# Fitting a nanobody to a Patescibacteria nucleotidyltransferase

This site asks a binder to cover exposed aromatic rings while also accommodating charge: basic side chains line a helix, and acidic ones sit on the neighbouring strands and loop. The target is a nucleotidyltransferase from the Patescibacteria group, possibly one domain of it.

Target sequence: MAKKTSAKINKTIKDYIDVIRQDMPVSKVVLFGSHAKGKAKQGSDIDIAIVSDKFGKNPRKEGQYLFRKLWKVKNSAIDPVGYSPKDFNSSNPSPLLHEIRKHGKEVKV

Starting nanobody: QVQLVESGGGLVQVGGSLRLSCVVSGSNLENSVVGWYRQAPGKRREMVADIVDETDIEYAGSVKGRFTISRDNAKKTSYLQMNNVKPEDTGVYYCRLFEKNFYWGQGTQVTVSS

All structures here are computed, and each verdict on binding comes from a predicted score for the interface, not a measurement.

Numbering runs sequentially along each chain, without an antibody scheme. Edited residues belong to the binder, and the partners they touch belong to the target. Each variant is built on the incumbent, the best design so far, and compared with it.

## CDR2 and CDR3 across the helix and strands

What follows from p.Asp50Asn, p.Ile51Gln, p.Ile57Gly and p.Arg96Trp? Asp50 binds Arg68 and Trp71, both isoleucines graze Arg68, and Arg96 touches Phe67 and pairs with Asp79. The variant is far inferior by the score. No reliable pose emerges; removing two salt bridges at once may be responsible.

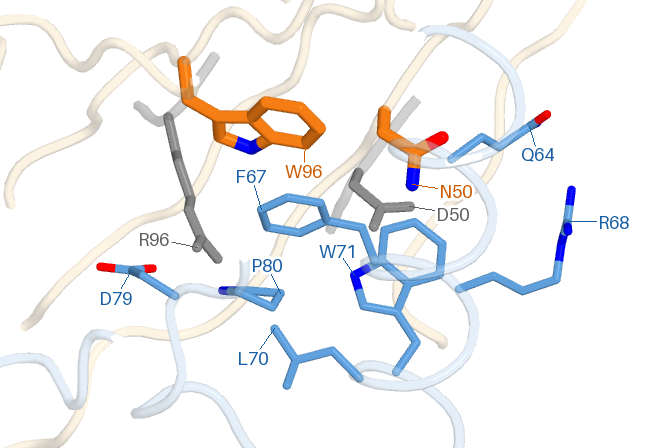
Binder edits p.Arg96Trp and p.Asp50Asn near target Phe67, Arg68 and Asp79, with old side chains gray, new ones orange and target residues blue. In every panel, a dashed line is a polar contact in that particular model; a bond that most other predictions lack is treated as absent in the text.

How do p.Asn31Asp, p.Ile51Pro and p.Phe102Trp fare? Asn31's backbone bonds to Arg60, Ile51 grazes Arg68, and Phe102 lies against Asp79 and Pro80. Predicted binding is much weaker. The pose is uncertain, though proline could distort the strand entering CDR2.

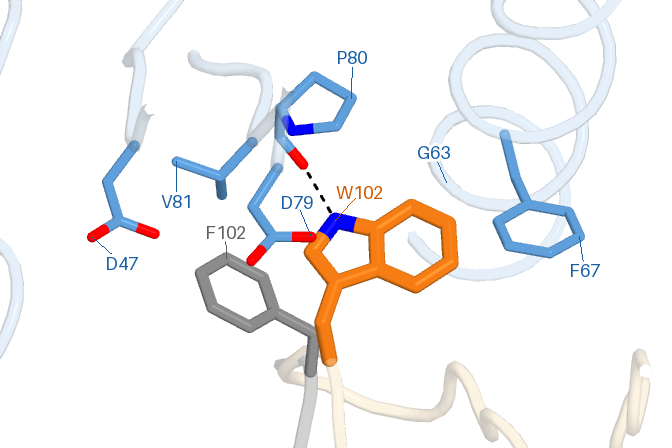
p.Phe102Trp near target Asp79 and Pro80.

What about p.Asp50Phe, p.Asp56Glu, p.Phe98Lys and p.Phe102Trp? Both aspartates pair with Arg68, Phe98 covers Gly63, and Phe102 covers Pro80. This variant comes out behind in the prediction. Phe50, Lys98 and Trp102 all reach Phe67, but Arg96 loses it and only Glu56 keeps its salt bridge, suggesting that the newcomers displace useful contacts.

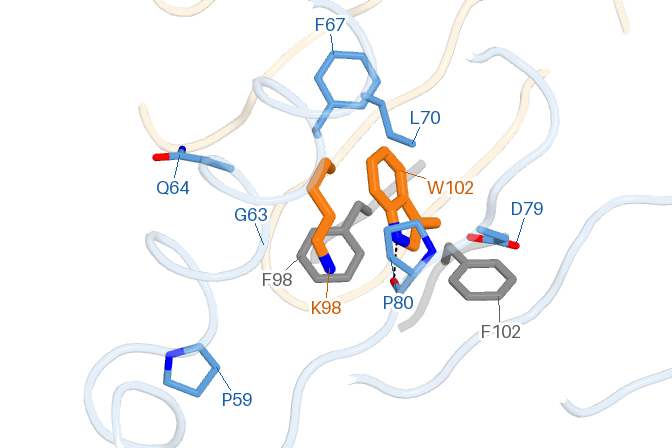
p.Phe102Trp and p.Phe98Lys near target Phe67 and Pro80.

What do p.Val52Phe, p.Asp56Ser and p.Phe102Ser do? Val52 skims Gln64 and Arg68, Asp56 pairs with Arg68, and Phe102 rests on Asp79 and Pro80. The set is predicted to be harmless but is not adopted. Phe52 packs against Gln64 and Arg68, Ser56 hydrogen-bonds to Arg68, and Ser102 hardly reaches Asp79, so gains and losses may cancel.

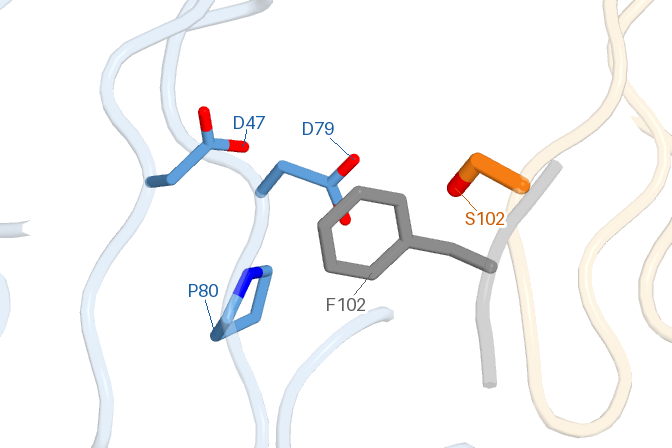
p.Phe102Ser near target Asp79 and Pro80.

What happens with p.Ile51Leu, p.Asp56Leu and p.Phe102Leu? Ile51 and Asp56 face Arg68, and Phe102 faces Asp79 and Pro80. The prediction puts this variant far behind. No dependable pose is found, perhaps partly because leucine's side chain cannot hydrogen-bond to Arg68.

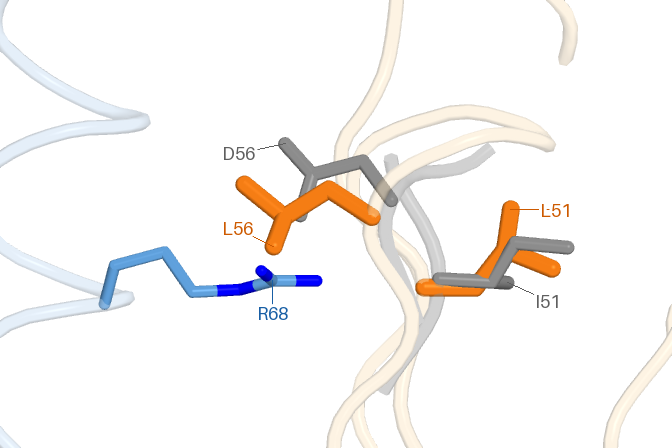
p.Asp56Leu and p.Ile51Leu near target Arg68, laid onto the earlier design's pose.

How do p.Asn31Tyr, p.Asp56Ser, p.Phe98Tyr and p.Phe102Ser compare? The old residues touch Arg60, Arg68, Gly63 and the Asp79–Pro80 stretch, respectively. The variant is predicted to bind more tightly and becomes the incumbent. Tyr31 leans on Arg60, and the serines hydrogen-bond to Arg68 and Asp79. Tyr98 spans Gly63, Phe67 and Pro80, bonding to the proline's backbone. Both serines appeared earlier without a net gain, which points tentatively to the tyrosines.

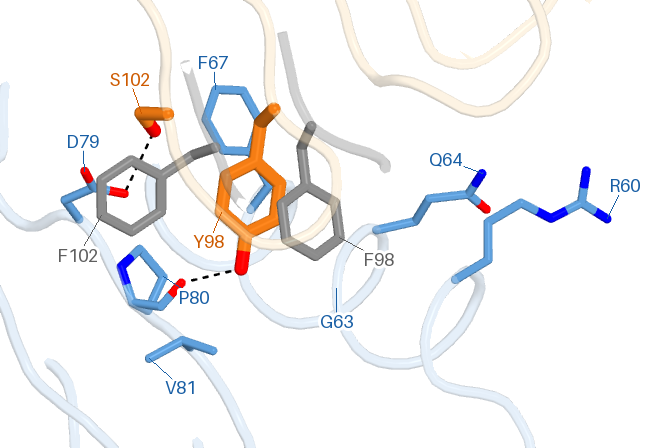
p.Phe98Tyr and p.Phe102Ser near target Phe67, Asp79 and Pro80.

## Around target Phe67 and Pro80

What is the effect of p.Asp50Glu, p.Tyr98Lys and p.Asn101Lys? Asp50 engages Phe67, Arg68 and Trp71, Tyr98 spans Gly63, Phe67 and Pro80, and Asn101 brushes target Leu96. Together they are predicted to be very harmful. Glu50 retains only Trp71, Lys98 only Phe67, and Lys101 adds nothing. The lost salt bridge and tyrosine contacts are likely costs.

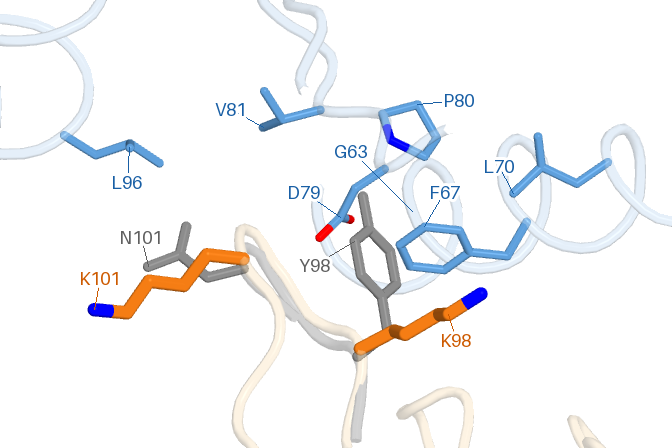
p.Tyr98Lys and p.Asn101Lys near target Phe67, Pro80 and Leu96.

Where do p.Asp50Phe, p.Ser56Pro and p.Ser102Phe lead? Asp50 and Ser56 hold Arg68, while Ser102 bonds to Asp79. By the score, the result is greatly inferior. Both new rings meet Phe67, Tyr98 loses it, and Pro56 makes no lasting contact. Extra packing apparently cannot replace the polar links.

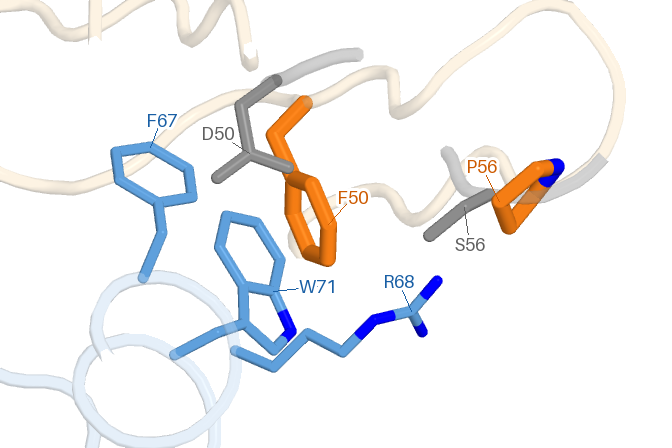
p.Asp50Phe and p.Ser56Pro near target Phe67, Arg68 and Trp71.

What comes of p.Val52Tyr, p.Tyr98Val and p.Lys100Ile? Val52 touches Gln64, Tyr98 spans Gly63, Phe67 and Pro80, and Lys100 skims Pro80 and Val81. Weaker binding is predicted. Tyr52 stays on Gln64 and Ile100 finds target Pro59, but Val98 keeps only Phe67, probably being too short to bridge helix and strand.

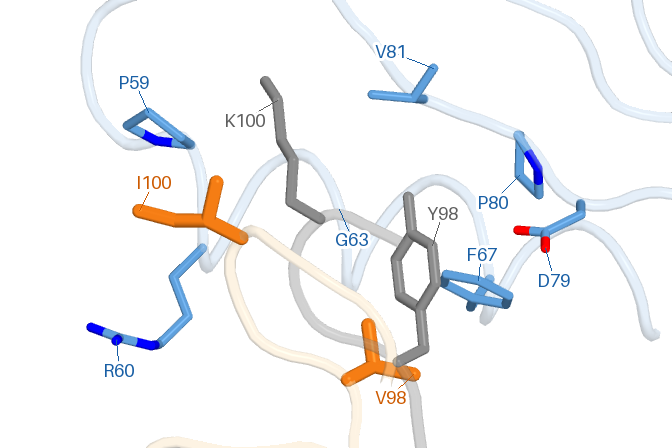
p.Tyr98Val and p.Lys100Ile near target Pro59, Phe67 and Pro80.

## CDR1 and its neighbours along the helix

How does the interface take p.Tyr31Ala, p.Val33Phe, p.Arg96Trp and p.Ser102Arg? Tyr31 touches Arg60, Val33 touches Gln64 and Phe67, and both Arg96 and Ser102 bind Asp79. The variant falls behind in the prediction. Ala31 bonds to Arg60 through its backbone, Phe33 adds Arg68, and Arg102 pairs with Asp79. However, Trp96 finds no stable partner and Tyr98 loses its Pro80 bond, plausibly outweighing those gains.

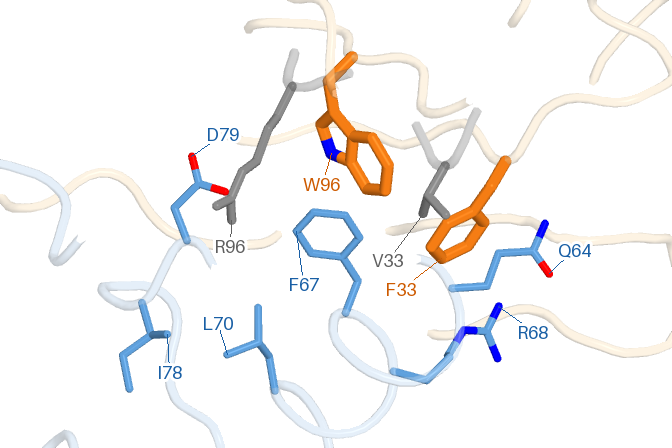
p.Val33Phe and p.Arg96Trp near target Gln64, Phe67 and Asp79.

What if p.Tyr31Ala and p.Val33Phe accompany p.Val52Trp and p.Lys100Val? The old residues cover Arg60, Gln64 and Phe67, with Lys100 grazing Pro80 and Val81. This combination is inferior by the score. Ala31 disengages, Phe33 moves to Arg60, Trp52 covers Gly63 and Gln64, and Val100 brushes target Leu96. The bulkier rings may shift the fit along the helix.

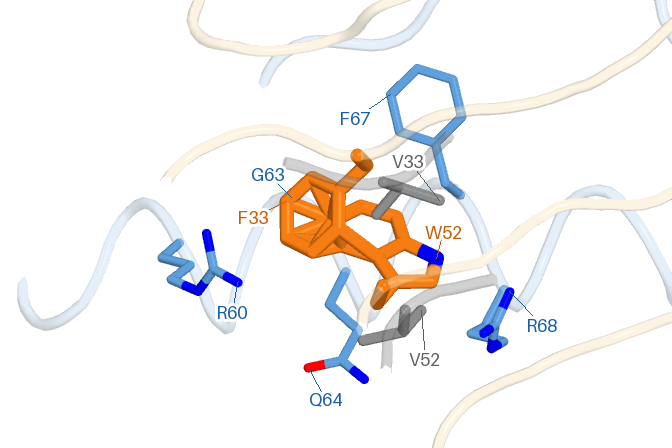
p.Val52Trp and p.Val33Phe near target Arg60, Gly63 and Gln64.

## Target Trp71 and the acidic strands

What results from p.Asp50Val, p.Tyr59Leu, p.Arg96Leu and p.Tyr98Ser? Asp50 holds Arg68 and Trp71, Tyr59 skims Trp71, and Arg96 and Tyr98 link Phe67 to the Ile78–Pro80 strand. The variant is predicted to bind far more weakly. Its pose is unresolved, although losing both CDR3 links is a reasonable explanation.

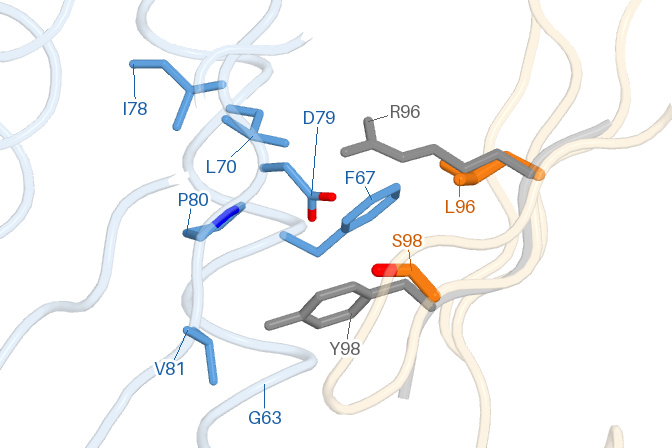
p.Tyr98Ser and p.Arg96Leu near target Phe67, Asp79 and Pro80, laid onto the earlier design's pose.

How do p.Val33Ile, p.Asp50Tyr and p.Ser102Ala perform? Val33 touches Gln64 and Phe67, Asp50 binds Arg68 and Trp71, and Ser102 bonds to Asp79. They come out far behind in the prediction. Ile33 keeps the same partners and Tyr50 covers Phe67 and Trp71, but neither the Arg68 salt bridge nor the serine's hydrogen bond survives, which may explain the drop.

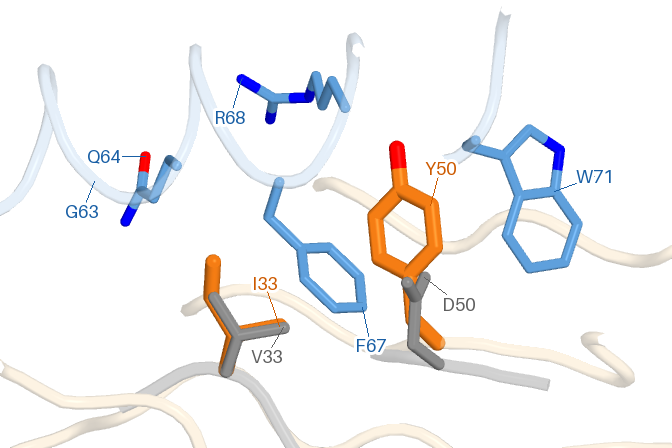
p.Asp50Tyr and p.Val33Ile near target Phe67, Arg68 and Trp71.

What changes with p.Asp50Val, p.Val52Phe and p.Asn101Arg? Asp50 engages Phe67, Arg68 and Trp71, Val52 touches Gln64, and Asn101 brushes target Leu96. The variant is superior by the score, and its edits carry forward. Val50 rests on Trp71, Phe52 covers Phe67, Arg68 and Trp71, and binder Asp53 takes over pairing with Arg68. Arg101 forms salt bridges with Asp47 and Asp79 while packing against target Phe32 and Leu96. Asp50 thus seems dispensable given compensating contacts, though no edit is isolated.

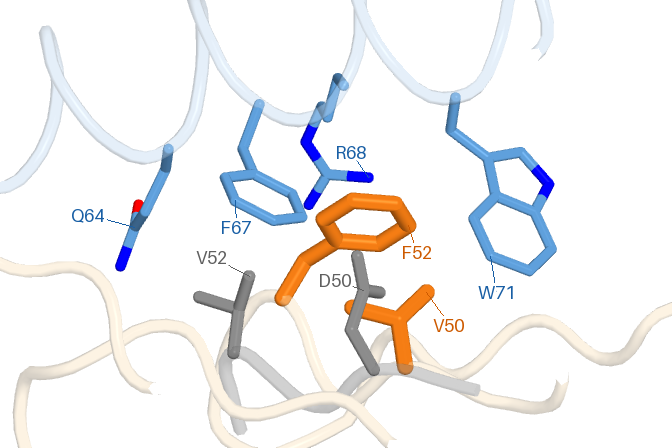
p.Val52Phe and p.Asp50Val near target Phe67, Arg68 and Trp71.

What do p.Val50Thr, p.Ser56Arg and p.Ser102Glu bring? Val50 touches Trp71, and the serines bond to Arg68 and Asp79. The edits are predicted to be severely harmful as a group. Thr50 gains a hydrogen bond to Trp71, but Arg56 sits beside Arg68, and Glu102 leaves Asp79 for target Leu96. Repulsion between like charges is the probable cause.

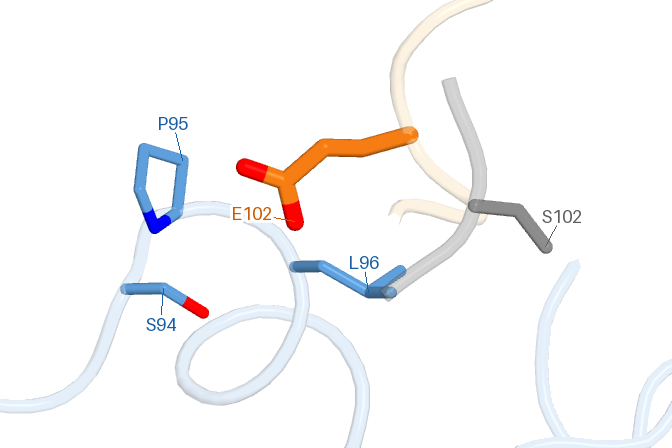
p.Ser102Glu near target Pro95 and Leu96, with the old binder laid onto the new pose.

Where do p.Tyr31Arg, p.Val50Ile and p.Glu58Leu leave the design? Tyr31 lies on Arg60, while Val50 and Glu58 lie on Trp71. The variant comes out ahead in the prediction and replaces the incumbent. All three positions keep their partners, Phe52 trades Trp71 for Gln64, and Asp53 loses its salt bridge. Isoleucine and leucine may suit the indole ring better; the contacts show no clear benefit from Arg31.

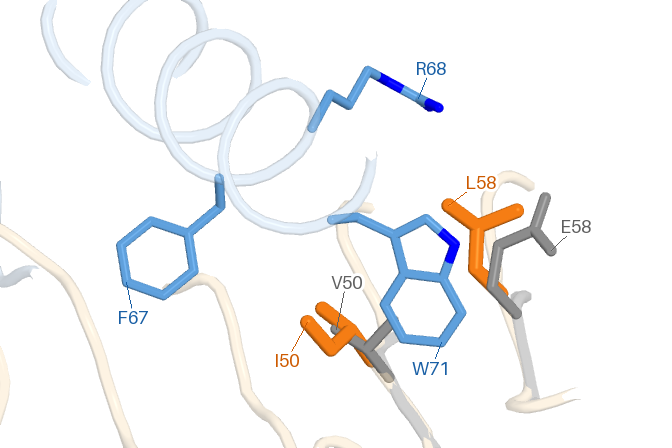
p.Val50Ile and p.Glu58Leu near target Trp71.

## The interface as a whole

That variant is the overall best, far superior to the start by the score and with a confidently predicted interface. It carries p.Asn31Arg, p.Asp50Ile, p.Val52Phe, p.Asp56Ser, p.Glu58Leu, p.Phe98Tyr, p.Asn101Arg and p.Phe102Ser.

Final sequence: QVQLVESGGGLVQVGGSLRLSCVVSGSNLERSVVGWYRQAPGKRREMVAIIFDETSILYAGSVKGRFTISRDNAKKTSYLQMNNVKPEDTGVYYCRLYEKRSYWGQGTQVTVSS

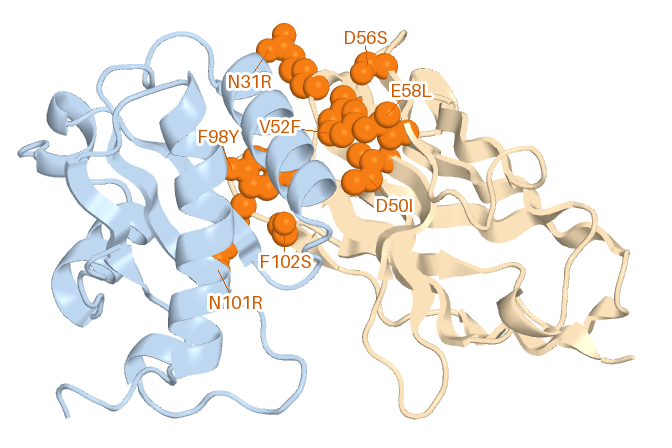
The final complex, with the target pale blue, the binder pale orange and side chains that differ from the start as orange spheres.

The predictions favor aliphatic side chains at binder positions 50 and 58 against target Trp71, with Val33 and Phe52 on Gln64 and Phe67, and Tyr98 bridging Phe67 and Pro80. They favor binder Arg96 and Arg101 facing target Asp79 and Asp47, and small hydrogen-bonding serines at 56 and 102 for Arg68 and Asp79. Unedited framework residues Arg45 and Trp104 hold target Asp45.

Because edits came in groups, the warnings are inferences. The predictions argue against rings at binder positions 33 and 50, replacing Ile51, Arg96 or Tyr98, and putting positive charge at 56 or negative charge at 102.